# Fitting an antibody to a RES domain protein

A phenylalanine flanked by two glycines sits in a loop of the target, a RES domain-containing protein from Cytophagales. The binder is an antibody Fv laid across that loop. Every structure and outcome here comes from computation rather than experiment.

Target sequence: MDCYRIVLRTHAATPLGFGQGAGRWNSRLHPVIYASSSVSLAMTEYLCIKGHALLESPWSLLTYRVQGDIPYLETDSLPKGWDTRPYALISQQLGDDWQRRQTSVALKVPSARLLLSAYPREHNVVLNPFHPEFLSKVKVKAVEDLYFHLNNWATGKSNPVR

Starting design: VH: EVQLVESGGGLVQPGRSLRLSCAASGFDFEYYIMHWVRQVPGKGLEWVSGILPDGSPIGYVKSVKGRFTISRDNAKNSLYLQMNSLRAEDTALYYCVKLLFYEDDTEDFHSWGQGTLVTVSS VL: DIQMTQSPSTLSASVGDRVTITCRASQSIFEAVAWYQQKPGKAPKFLIYKASSLARGTPSRFSGSGDGTEFSLTISSLQPDDFATYYCLELYQPLFTFGQGTKVEIK

Co-folded model of the target and the binder:
Amino acid sequence: MDCYRIVLRTHAATPLGFGQGAGRWNSRLHPVIYASSSVSLAMTEYLCIKGHALLESPWSLLTYRVQGDIPYLETDSLPKGWDTRPYALISQQLGDDWQRRQTSVALKVPSARLLLSAYPREHNVVLNPFHPEFLSKVKVKAVEDLYFHLNNWATGKSNPVR
Amino acid sequence: EVQLVESGGGLVQPGRSLRLSCAASGFDFEYYIMHWVRQVPGKGLEWVSGILPDGSPIGYVKSVKGRFTISRDNAKNSLYLQMNSLRAEDTALYYCVKLLFYEDDTEDFHSWGQGTLVTVSS
Amino acid sequence: DIQMTQSPSTLSASVGDRVTITCRASQSIFEAVAWYQQKPGKAPKFLIYKASSLARGTPSRFSGSGDGTEFSLTISSLQPDDFATYYCLELYQPLFTFGQGTKVEIK
Repeated sequence: MDCYRIVLRTHAATPLGFGQGAGRWNSRLHPVIYASSSVSLAMTEYLCIKGHALLESPWSLLTYRVQGDIPYLETDSLPKGWDTRPYALISQQLGDDWQRRQTSVALKVPSARLLLSAYPREHNVVLNPFHPEFLSKVKVKAVEDLYFHLNNWATGKSNPVR
Repeated sequence: EVQLVESGGGLVQPGRSLRLSCAASGFDFEYYIMHWVRQVPGKGLEWVSGILPDGSPIGYVKSVKGRFTISRDNAKNSLYLQMNSLRAEDTALYYCVKLLFYEDDTEDFHSWGQGTLVTVSS
Repeated sequence: DIQMTQSPSTLSASVGDRVTITCRASQSIFEAVAWYQQKPGKAPKFLIYKASSLARGTPSRFSGSGDGTEFSLTISSLQPDDFATYYCLELYQPLFTFGQGTKVEIK
């Protein structure tokens, strides 16, 4: 399956690079890669995280091809509070455990930005770059410039940038 | 400012052991993957090993597997390389390296120590 | 594993010359290549990332190009400080592969 990740354009220098920070499904000691099942979900995730700052930087879209079946995190396995904003330790512990056990190269997880009823139809993908099969199963399919085309509502004037 | 200071090199006989150390400062060492890279005099650079923030090794170059062990002590901001059963071909300058592979480290891509020389000779 | 093949192994040049060093990857790595400079007795110095982007402090006479499998480093007007060994490095995957190096010597 294909999955999609947005990075700063300079970070496309390392297309299989990973974040140093914690996220919803990892602590800082267990680095992972976050991607999404669609470009639109990846853009939605980034808009929610960066907000207005999104327009101040040049971005790249990474397309990964992940070979083989990717397991889903079952909704019955979701800990209470997994979807809180900001994220909390409970979902991080689940993701750290998955990453440390090396049970799969990737894991499909629900997005806290979408209704749970959209899962697993729409999902995020967590990749373990330290899994023994990572380099054989995960390929970079494309690296492309990504432009966010938003109306300039912050100035109180409608000025279409195109 | 990132600083990496290697120590523990020296002259040793084949079959002996050495332990290299690297003292790190100027960054949150405990959250970074760290590496050892070596350079045989007059030759190119060779990656030796890397280690995850949690202390799990990434791997080893084929010629040192089973003989070398990478480790870290995050409380002391220190990286180590235990080198056992040393051979003449292990003679090299050993660098402690913080290499860019984190998407959020855009201004300090790669930092190298000064190196510590290991000479394996009878 | 990705192999990086660098050429030439040695290049003789004079101050003011334009020099070009090439590096070939065994598979497409997009723009995921860096260039390093190393002088005798010194640690390698980071020059270029993402094929063509200058690292902080890299003089403007250095330039890089390439995408996919073929990459080059060019010094537009060689200075006395540029006599050194140059390495390419692939940054596509978490394991690192260096080119063999190119020594730039005084003619």

Numbering is sequential along each chain. Binder residues are marked heavy or light; all others belong to the target.

That phenylalanine, Phe18, meets heavy CDR-H1 and CDR-H3, while CDR-H2 covers Phe130 and the Leu29 loop. The light chain spans Pro15 and the strand carrying Val140 and Val143. Each candidate adds replacements to the current lead, initially the starting design.

## The strand and neighbouring loops

Heavy Pro53 touches Leu29 and Pro31, light Phe30 the strand, light Tyr49 Thr10, and light Tyr92 Pro15, Leu16 and Val140. Does heavy p.Pro53Arg with light p.Phe30Gln, p.Tyr49Ile and p.Tyr92Arg give tighter predicted binding?

No, far weaker. No reliable pose emerges, though three polar side chains plausibly suit these largely nonpolar patches poorly.

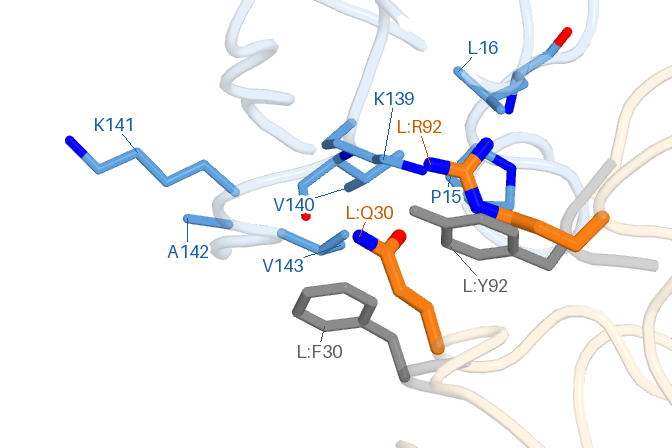
Light p.Tyr92Arg and p.Phe30Gln overlaid near Pro15 and Val140, with old side chains gray, new ones orange and target residues blue. Dashes in these pictures mark polar contacts in a single prediction; the discussion ignores those that don't recur across predictions.

Light Phe30 rests on Val140, Ala142 and Val143, and light Gln93 on Leu135. Would light p.Phe30Leu and p.Gln93Pro make a better predicted binder?

No, a much worse one, with uncertain placement. Leucine may cover too little strand, or proline may distort CDR-L3.

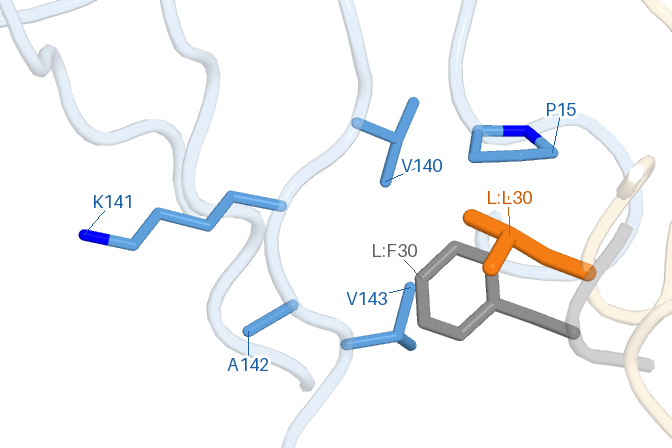
Light p.Phe30Leu overlaid beside Val140 and Val143.

Heavy Pro53 lies against Leu29 and Pro31, and heavy Tyr102 against Phe18 and Gln20. Do heavy p.Pro53Val and p.Tyr102Met tighten or loosen the modelled complex?

They loosen it greatly. Valine trades Pro31 for Gln20, methionine keeps only Phe18, and heavy Tyr32 loses its hydrogen bond to Gln20. Both original rings may help seat the heavy loops.

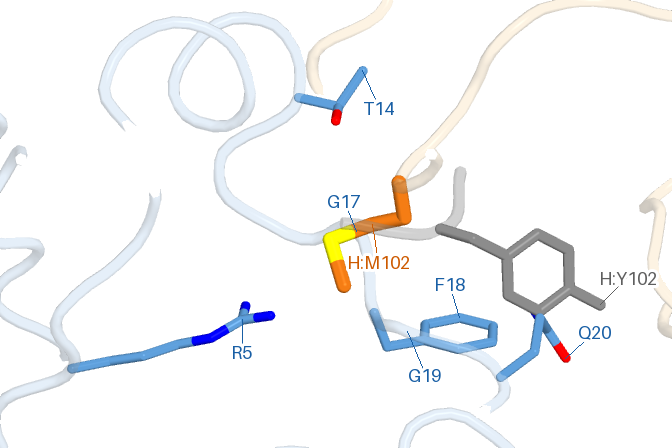
Heavy p.Tyr102Met beside Phe18 and Gln20.

Heavy Leu52 touches Phe130, and heavy Asp105 grazes His11. Light Tyr49 meets Thr10, while light Tyr92 covers Pro15 and Leu16 and hydrogen-bonds to the Val140 backbone. Is tighter binding predicted for heavy p.Leu52Ile and p.Asp105Trp with light p.Tyr49Leu and p.Tyr92Ser?

No, much weaker. Without a dependable pose, the lost tyrosine packing and tryptophan's bulk are only suspects.

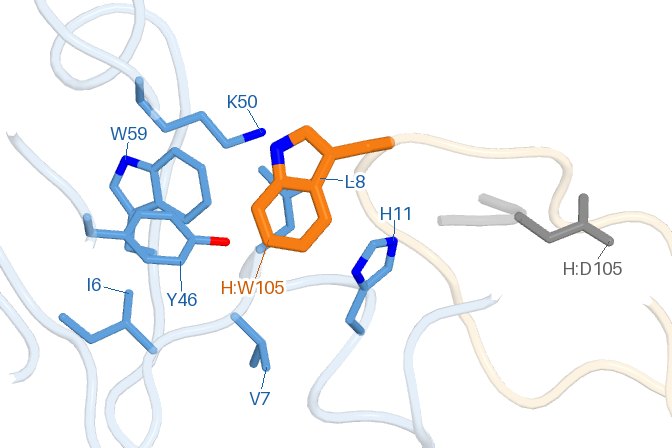
Heavy p.Asp105Trp overlaid near Leu8 and His11.

Heavy Tyr31 covers Arg28 and Leu29, whereas heavy Ser56, heavy Leu100 and light Leu95 make no lasting target contact. Would heavy p.Tyr31Asp, p.Ser56Asp and p.Leu100Asn with light p.Leu95Pro give a better predicted binder?

No, a far worse one that cannot be placed confidently. Aspartate offers little packing surface, and the other replacements might disturb the antibody's own loops.

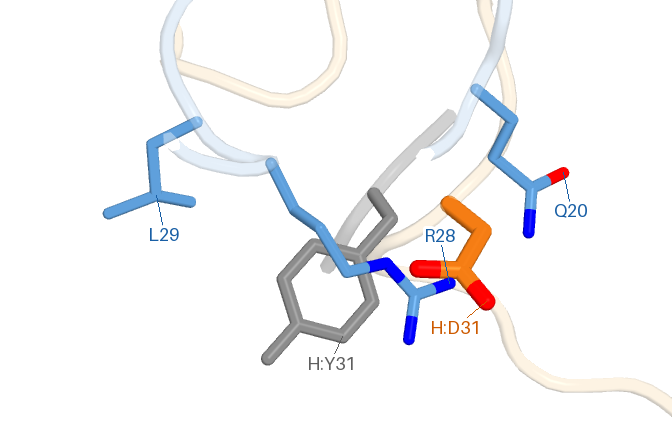
Heavy p.Tyr31Asp overlaid beside Arg28 and Leu29.

## Around Phe18 and Phe130

Heavy Leu52 contacts Phe130, and heavy Tyr102 spans Phe18 and Gln20. Do heavy p.Leu52Val and p.Tyr102Asp tighten or loosen the computed complex?

They loosen it. Valine still reaches Phe130, and aspartate hydrogen-bonds to the Gln20 backbone, but neither it nor heavy Phe101 now packs against Phe18. The new bond apparently cannot repay the lost packing.

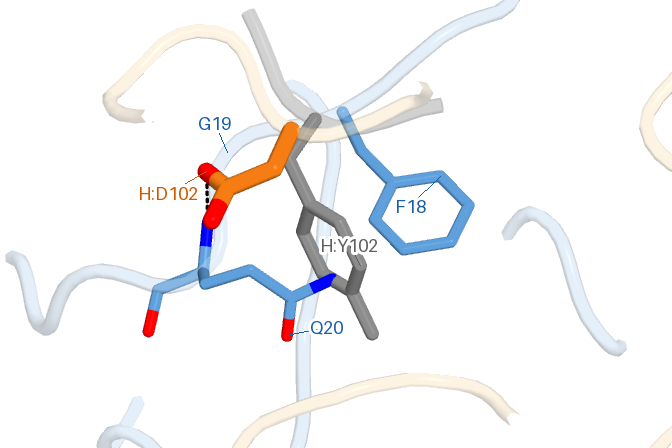
Heavy p.Tyr102Asp beside Phe18, Gly19 and Gln20.

Heavy Ile33 bridges Phe18 and Phe130, while heavy Tyr102 meets Phe18 and Gln20. Is a candidate with heavy p.Ile33Thr and p.Tyr102Arg expected to bind more tightly?

No, far less tightly. Threonine only brushes Phe18, arginine keeps just Gln20, and heavy Pro53 leaves Leu29 and Pro31. Reduced nonpolar cover over both phenylalanines is a likely cause.

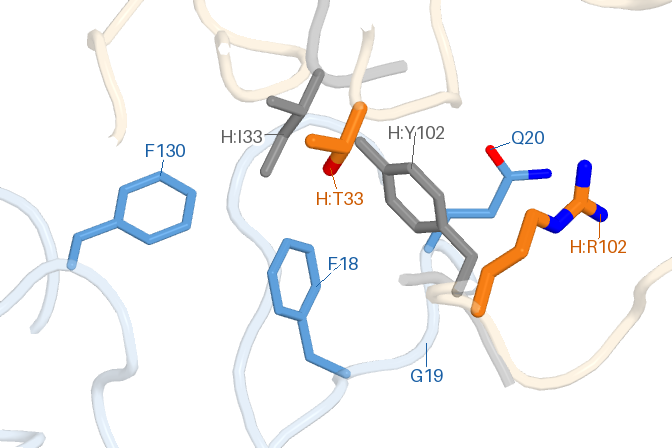
Heavy p.Tyr102Arg and p.Ile33Thr around Phe18, Gln20 and Phe130.

Heavy Tyr31 covers Arg28 and Leu29, and heavy Tyr102 covers Phe18 and Gln20. Heavy Asp28 skims Arg28, as heavy Asp104 does His11 and Gln20. Would heavy p.Asp28Asn, p.Tyr31Ile, p.Tyr102Glu and p.Asp104His improve predicted binding?

No, they worsen it sharply and leave the pose unresolved. Removing two contacting rings may matter, but no replacement can be singled out.

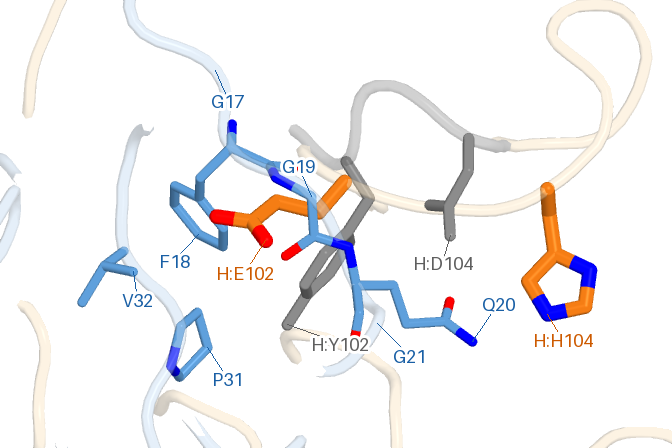
Heavy p.Tyr102Glu and p.Asp104His overlaid near Phe18 and Gln20.

Heavy Ile33 touches Phe18 and Phe130, and heavy Leu52 touches Phe130. Do heavy p.Ile33Leu and p.Leu52Ile tighten or loosen the modelled complex?

They tighten it, and both enter the current lead. Each position keeps its partners, while light Leu91 loses Thr14, so the contacts do not explain the gain. Shifting the branch points may fit the same hydrocarbon bulk more closely to the rings.

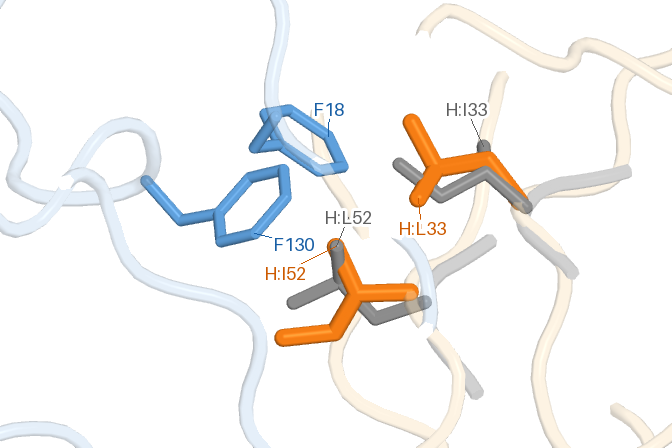
Heavy p.Ile33Leu and p.Leu52Ile against Phe18 and Phe130.

## Phe130 and the light chain's footprint

Heavy Ile52 now meets Phe130, and light Phe30 lies along Val140 through Val143. Do heavy p.Ile52Phe and light p.Phe30Ile give tighter predicted binding than the current lead?

No, much weaker, with no trustworthy pose. A new ring might crowd Phe130, while isoleucine lacks a flat face for the strand.

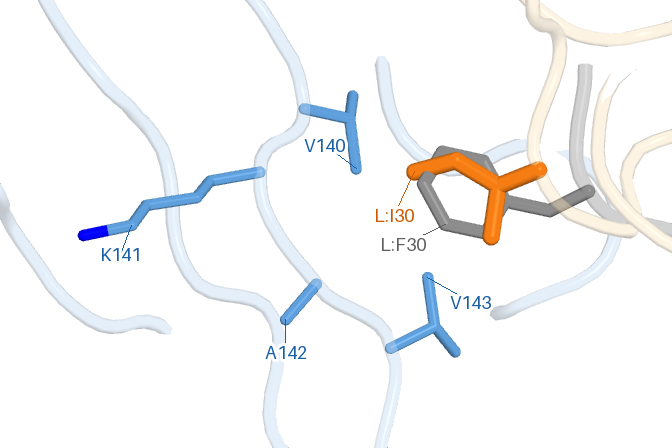
Light p.Phe30Ile beside Val140 through Val143.

Heavy Leu33 contacts Phe18 and Phe130; light Lys50 touches Ala13 and hydrogen-bonds to the Arg9 backbone. Would heavy p.Leu33Ser and light p.Lys50Tyr make a better predicted binder?

No, a far worse one, whose position is uncertain. Serine is probably too small and polar for the phenylalanines, and tyrosine may not reproduce lysine's bond.

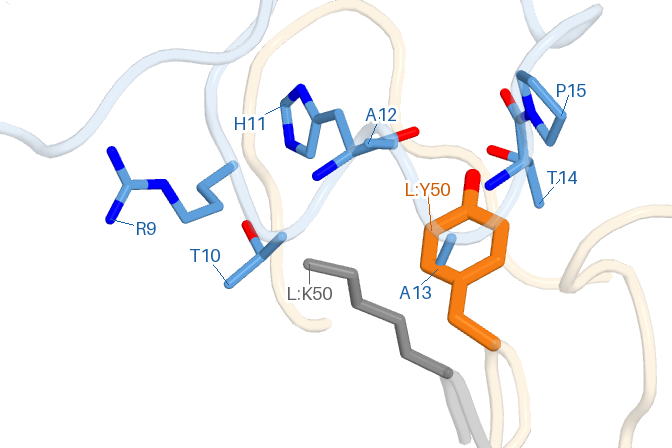
Light p.Lys50Tyr overlaid near Arg9 and Ala13.

Light Phe30 lines the strand, and light Lys50 engages Arg9 and Ala13. Do light p.Phe30Tyr and p.Lys50Leu tighten or loosen the computed complex?

They loosen it greatly. Tyrosine keeps Val140 and Val143 and adds a hydrogen bond to the Val140 backbone. Leucine keeps Ala13, but its side chain cannot bond to Arg9, making the missing amine the likelier cost.

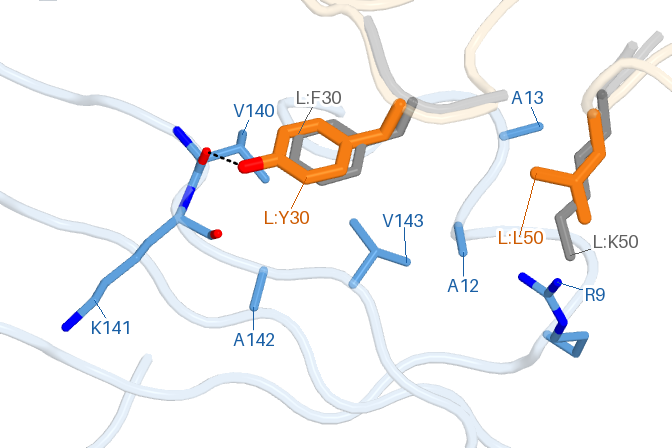
Light p.Phe30Tyr and p.Lys50Leu near Val140, Val143, Arg9 and Ala13.

## The central loop and its rim

Heavy Glu30 grazes Leu29, and heavy Phe101 rests on Thr14 and Gly17. Is a candidate with heavy p.Glu30Gly and p.Phe101Leu predicted to bind more tightly?

Yes, more tightly, and it becomes the current lead. Leucine lies against Gly17 and Phe18, glycine still only grazes Leu29, and heavy Tyr102 gains a hydrogen bond to the Thr14 backbone. Some contacts with His11, Pro15 and Ala142 lapse. The smaller leucine may let CDR-H3 settle better, though glycine could contribute.

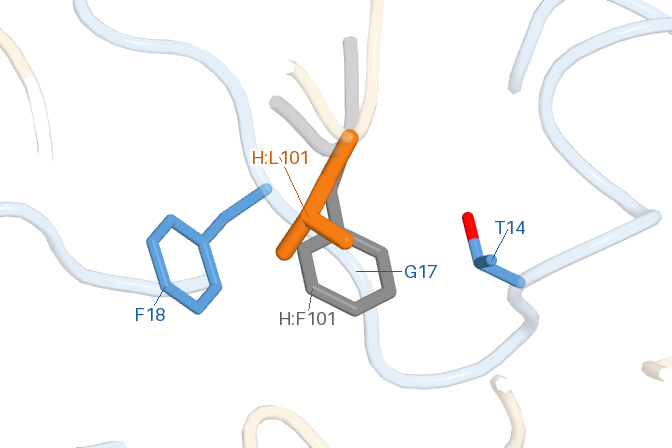
Heavy p.Phe101Leu beside Thr14, Gly17 and Phe18.

Heavy Pro53 meets Leu29 and Pro31, and light Pro94 meets Phe18. Would heavy p.Pro53Leu and light p.Pro94Tyr give a better predicted binder?

No, a worse one. Leucine keeps both partners, and tyrosine adds Pro129 and Phe130. However, heavy Asp54 loses Leu29 and His30, including a backbone hydrogen bond, suggesting that the rigid heavy Pro53 positions its neighbour.

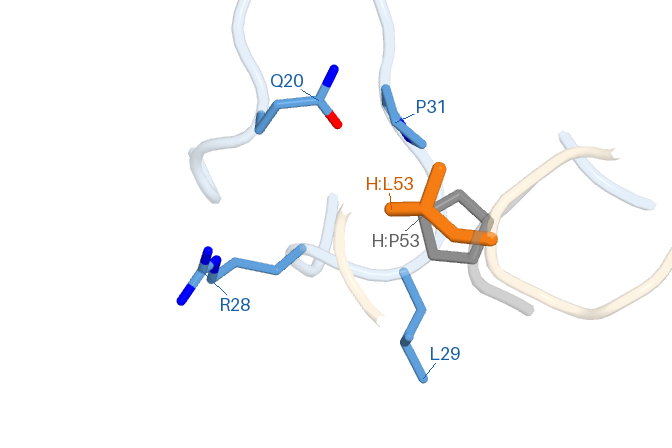
Heavy p.Pro53Leu beside Leu29 and Pro31.

Heavy Asp28 skims Arg28, and heavy Asp104 skims Leu8 and His11. Do heavy p.Asp28Phe and p.Asp104Arg tighten or loosen the modelled complex?

They loosen it greatly. Phenylalanine finds no stable partner, arginine reaches Leu8, and heavy Leu101 loses Phe18. The aspartates may offer useful negative charge near basic target residues despite scant direct contact.

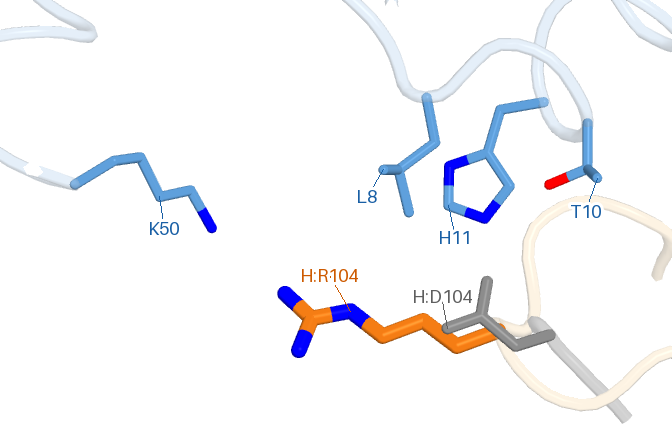
Heavy p.Asp104Arg near the target's Leu8, His11 and Lys50.

Heavy Ile58 touches Phe130. Heavy Tyr102 now lies against His11 and Phe18 and hydrogen-bonds to the Thr14 and Gly17 backbones. Are heavy p.Ile58Leu and p.Tyr102His expected to strengthen binding?

No, they weaken it sharply. Leucine retains Phe130, while histidine bonds to the Phe18 and Gly19 backbones instead, and heavy Asp54 loses its bonds to Leu29 and His30. Histidine may lack tyrosine's reach, or leucine may shift CDR-H2.

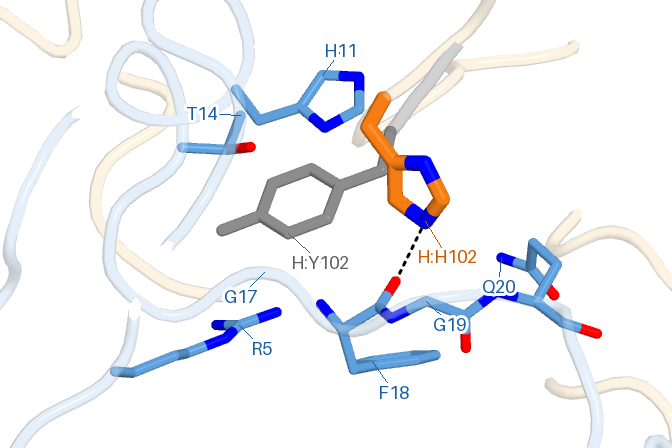
Heavy p.Tyr102His among His11, Gly17, Phe18 and Gly19.

Heavy Tyr32 touches Gln20, light Phe30 covers Val140 and Val143, light Gln93 brushes Leu135, and light Pro94 meets Phe18. Would heavy p.Tyr32Phe with light p.Phe30Tyr, p.Gln93Gly and p.Pro94Val make a better predicted binder?

Yes, a better one, and all four are kept. Light Tyr30 adds Pro15, light Val94 adds Pro129 and Phe130, and light Gly93 still brushes Leu135. Heavy Phe32 leaves Gln20, and heavy Tyr102 loses its Thr14 bond. Broader nonpolar packing probably outweighs those losses, though no replacement earns the credit alone.

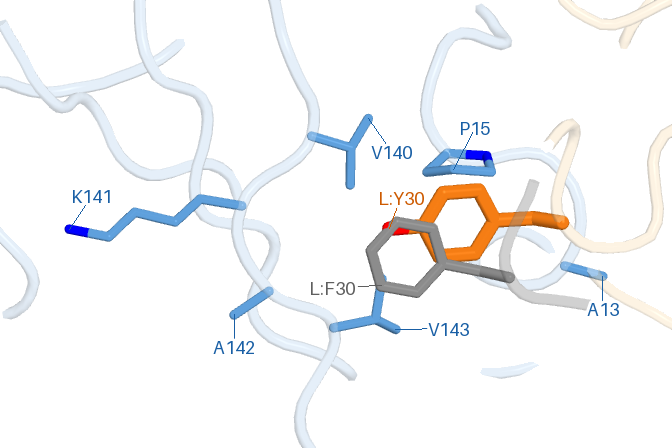
Light p.Phe30Tyr beside Pro15, Val140 and Val143.

## The whole interface

This candidate is the best overall, predicted to bind far better than the start. It carries heavy p.Glu30Gly, p.Tyr32Phe, p.Ile33Leu, p.Leu52Ile and p.Phe101Leu, plus light p.Phe30Tyr, p.Gln93Gly and p.Pro94Val.

Final design: VH: EVQLVESGGGLVQPGRSLRLSCAASGFDFGYFLMHWVRQVPGKGLEWVSGIIPDGSPIGYVKSVKGRFTISRDNAKNSLYLQMNSLRAEDTALYYCVKLLLYEDDTEDFHSWGQGTLVTVSS VL: DIQMTQSPSTLSASVGDRVTITCRASQSIYEAVAWYQQKPGKAPKFLIYKASSLARGTPSRFSGSGDGTEFSLTISSLQPDDFATYYCLELYGVLFTFGQGTKVEIK

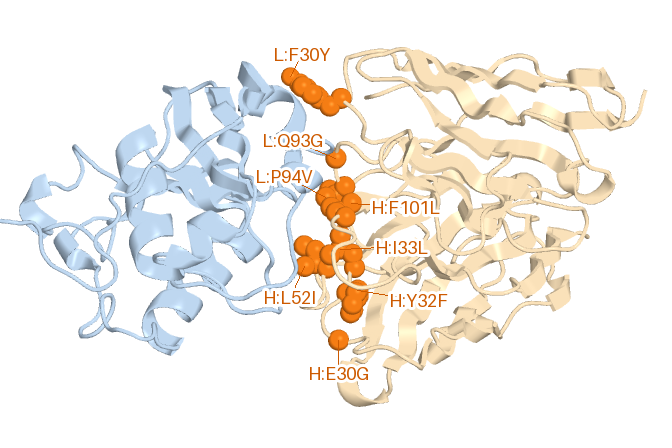
The final complex, with the target pale blue, the binder pale orange and replaced side chains as orange spheres.

Because replacements always come in groups, preferences at single positions are inferences. The predictions favor branched aliphatic side chains around Phe18 and Phe130: heavy Leu33, Ile52, Ile58 and Leu101, with light Val94. They favor aromatic rings at heavy 102 along the central loop, heavy 31 over Arg28 and Leu29, light 30 on the strand, and light 92 against Pro15 and Leu16. Heavy Asp54, next to heavy Pro53, supplies hydrogen bonds to Leu29 and His30, and light Lys50 supplies one to the Thr10 backbone.

The predictions argue against small polar residues at heavy 33, a bulky ring at heavy 52, and replacing heavy Pro53, heavy Tyr102 or light Lys50. They also disfavor stripping the rings from heavy 31, light 30 or light 92, or removing both aspartates at heavy 28 and 104.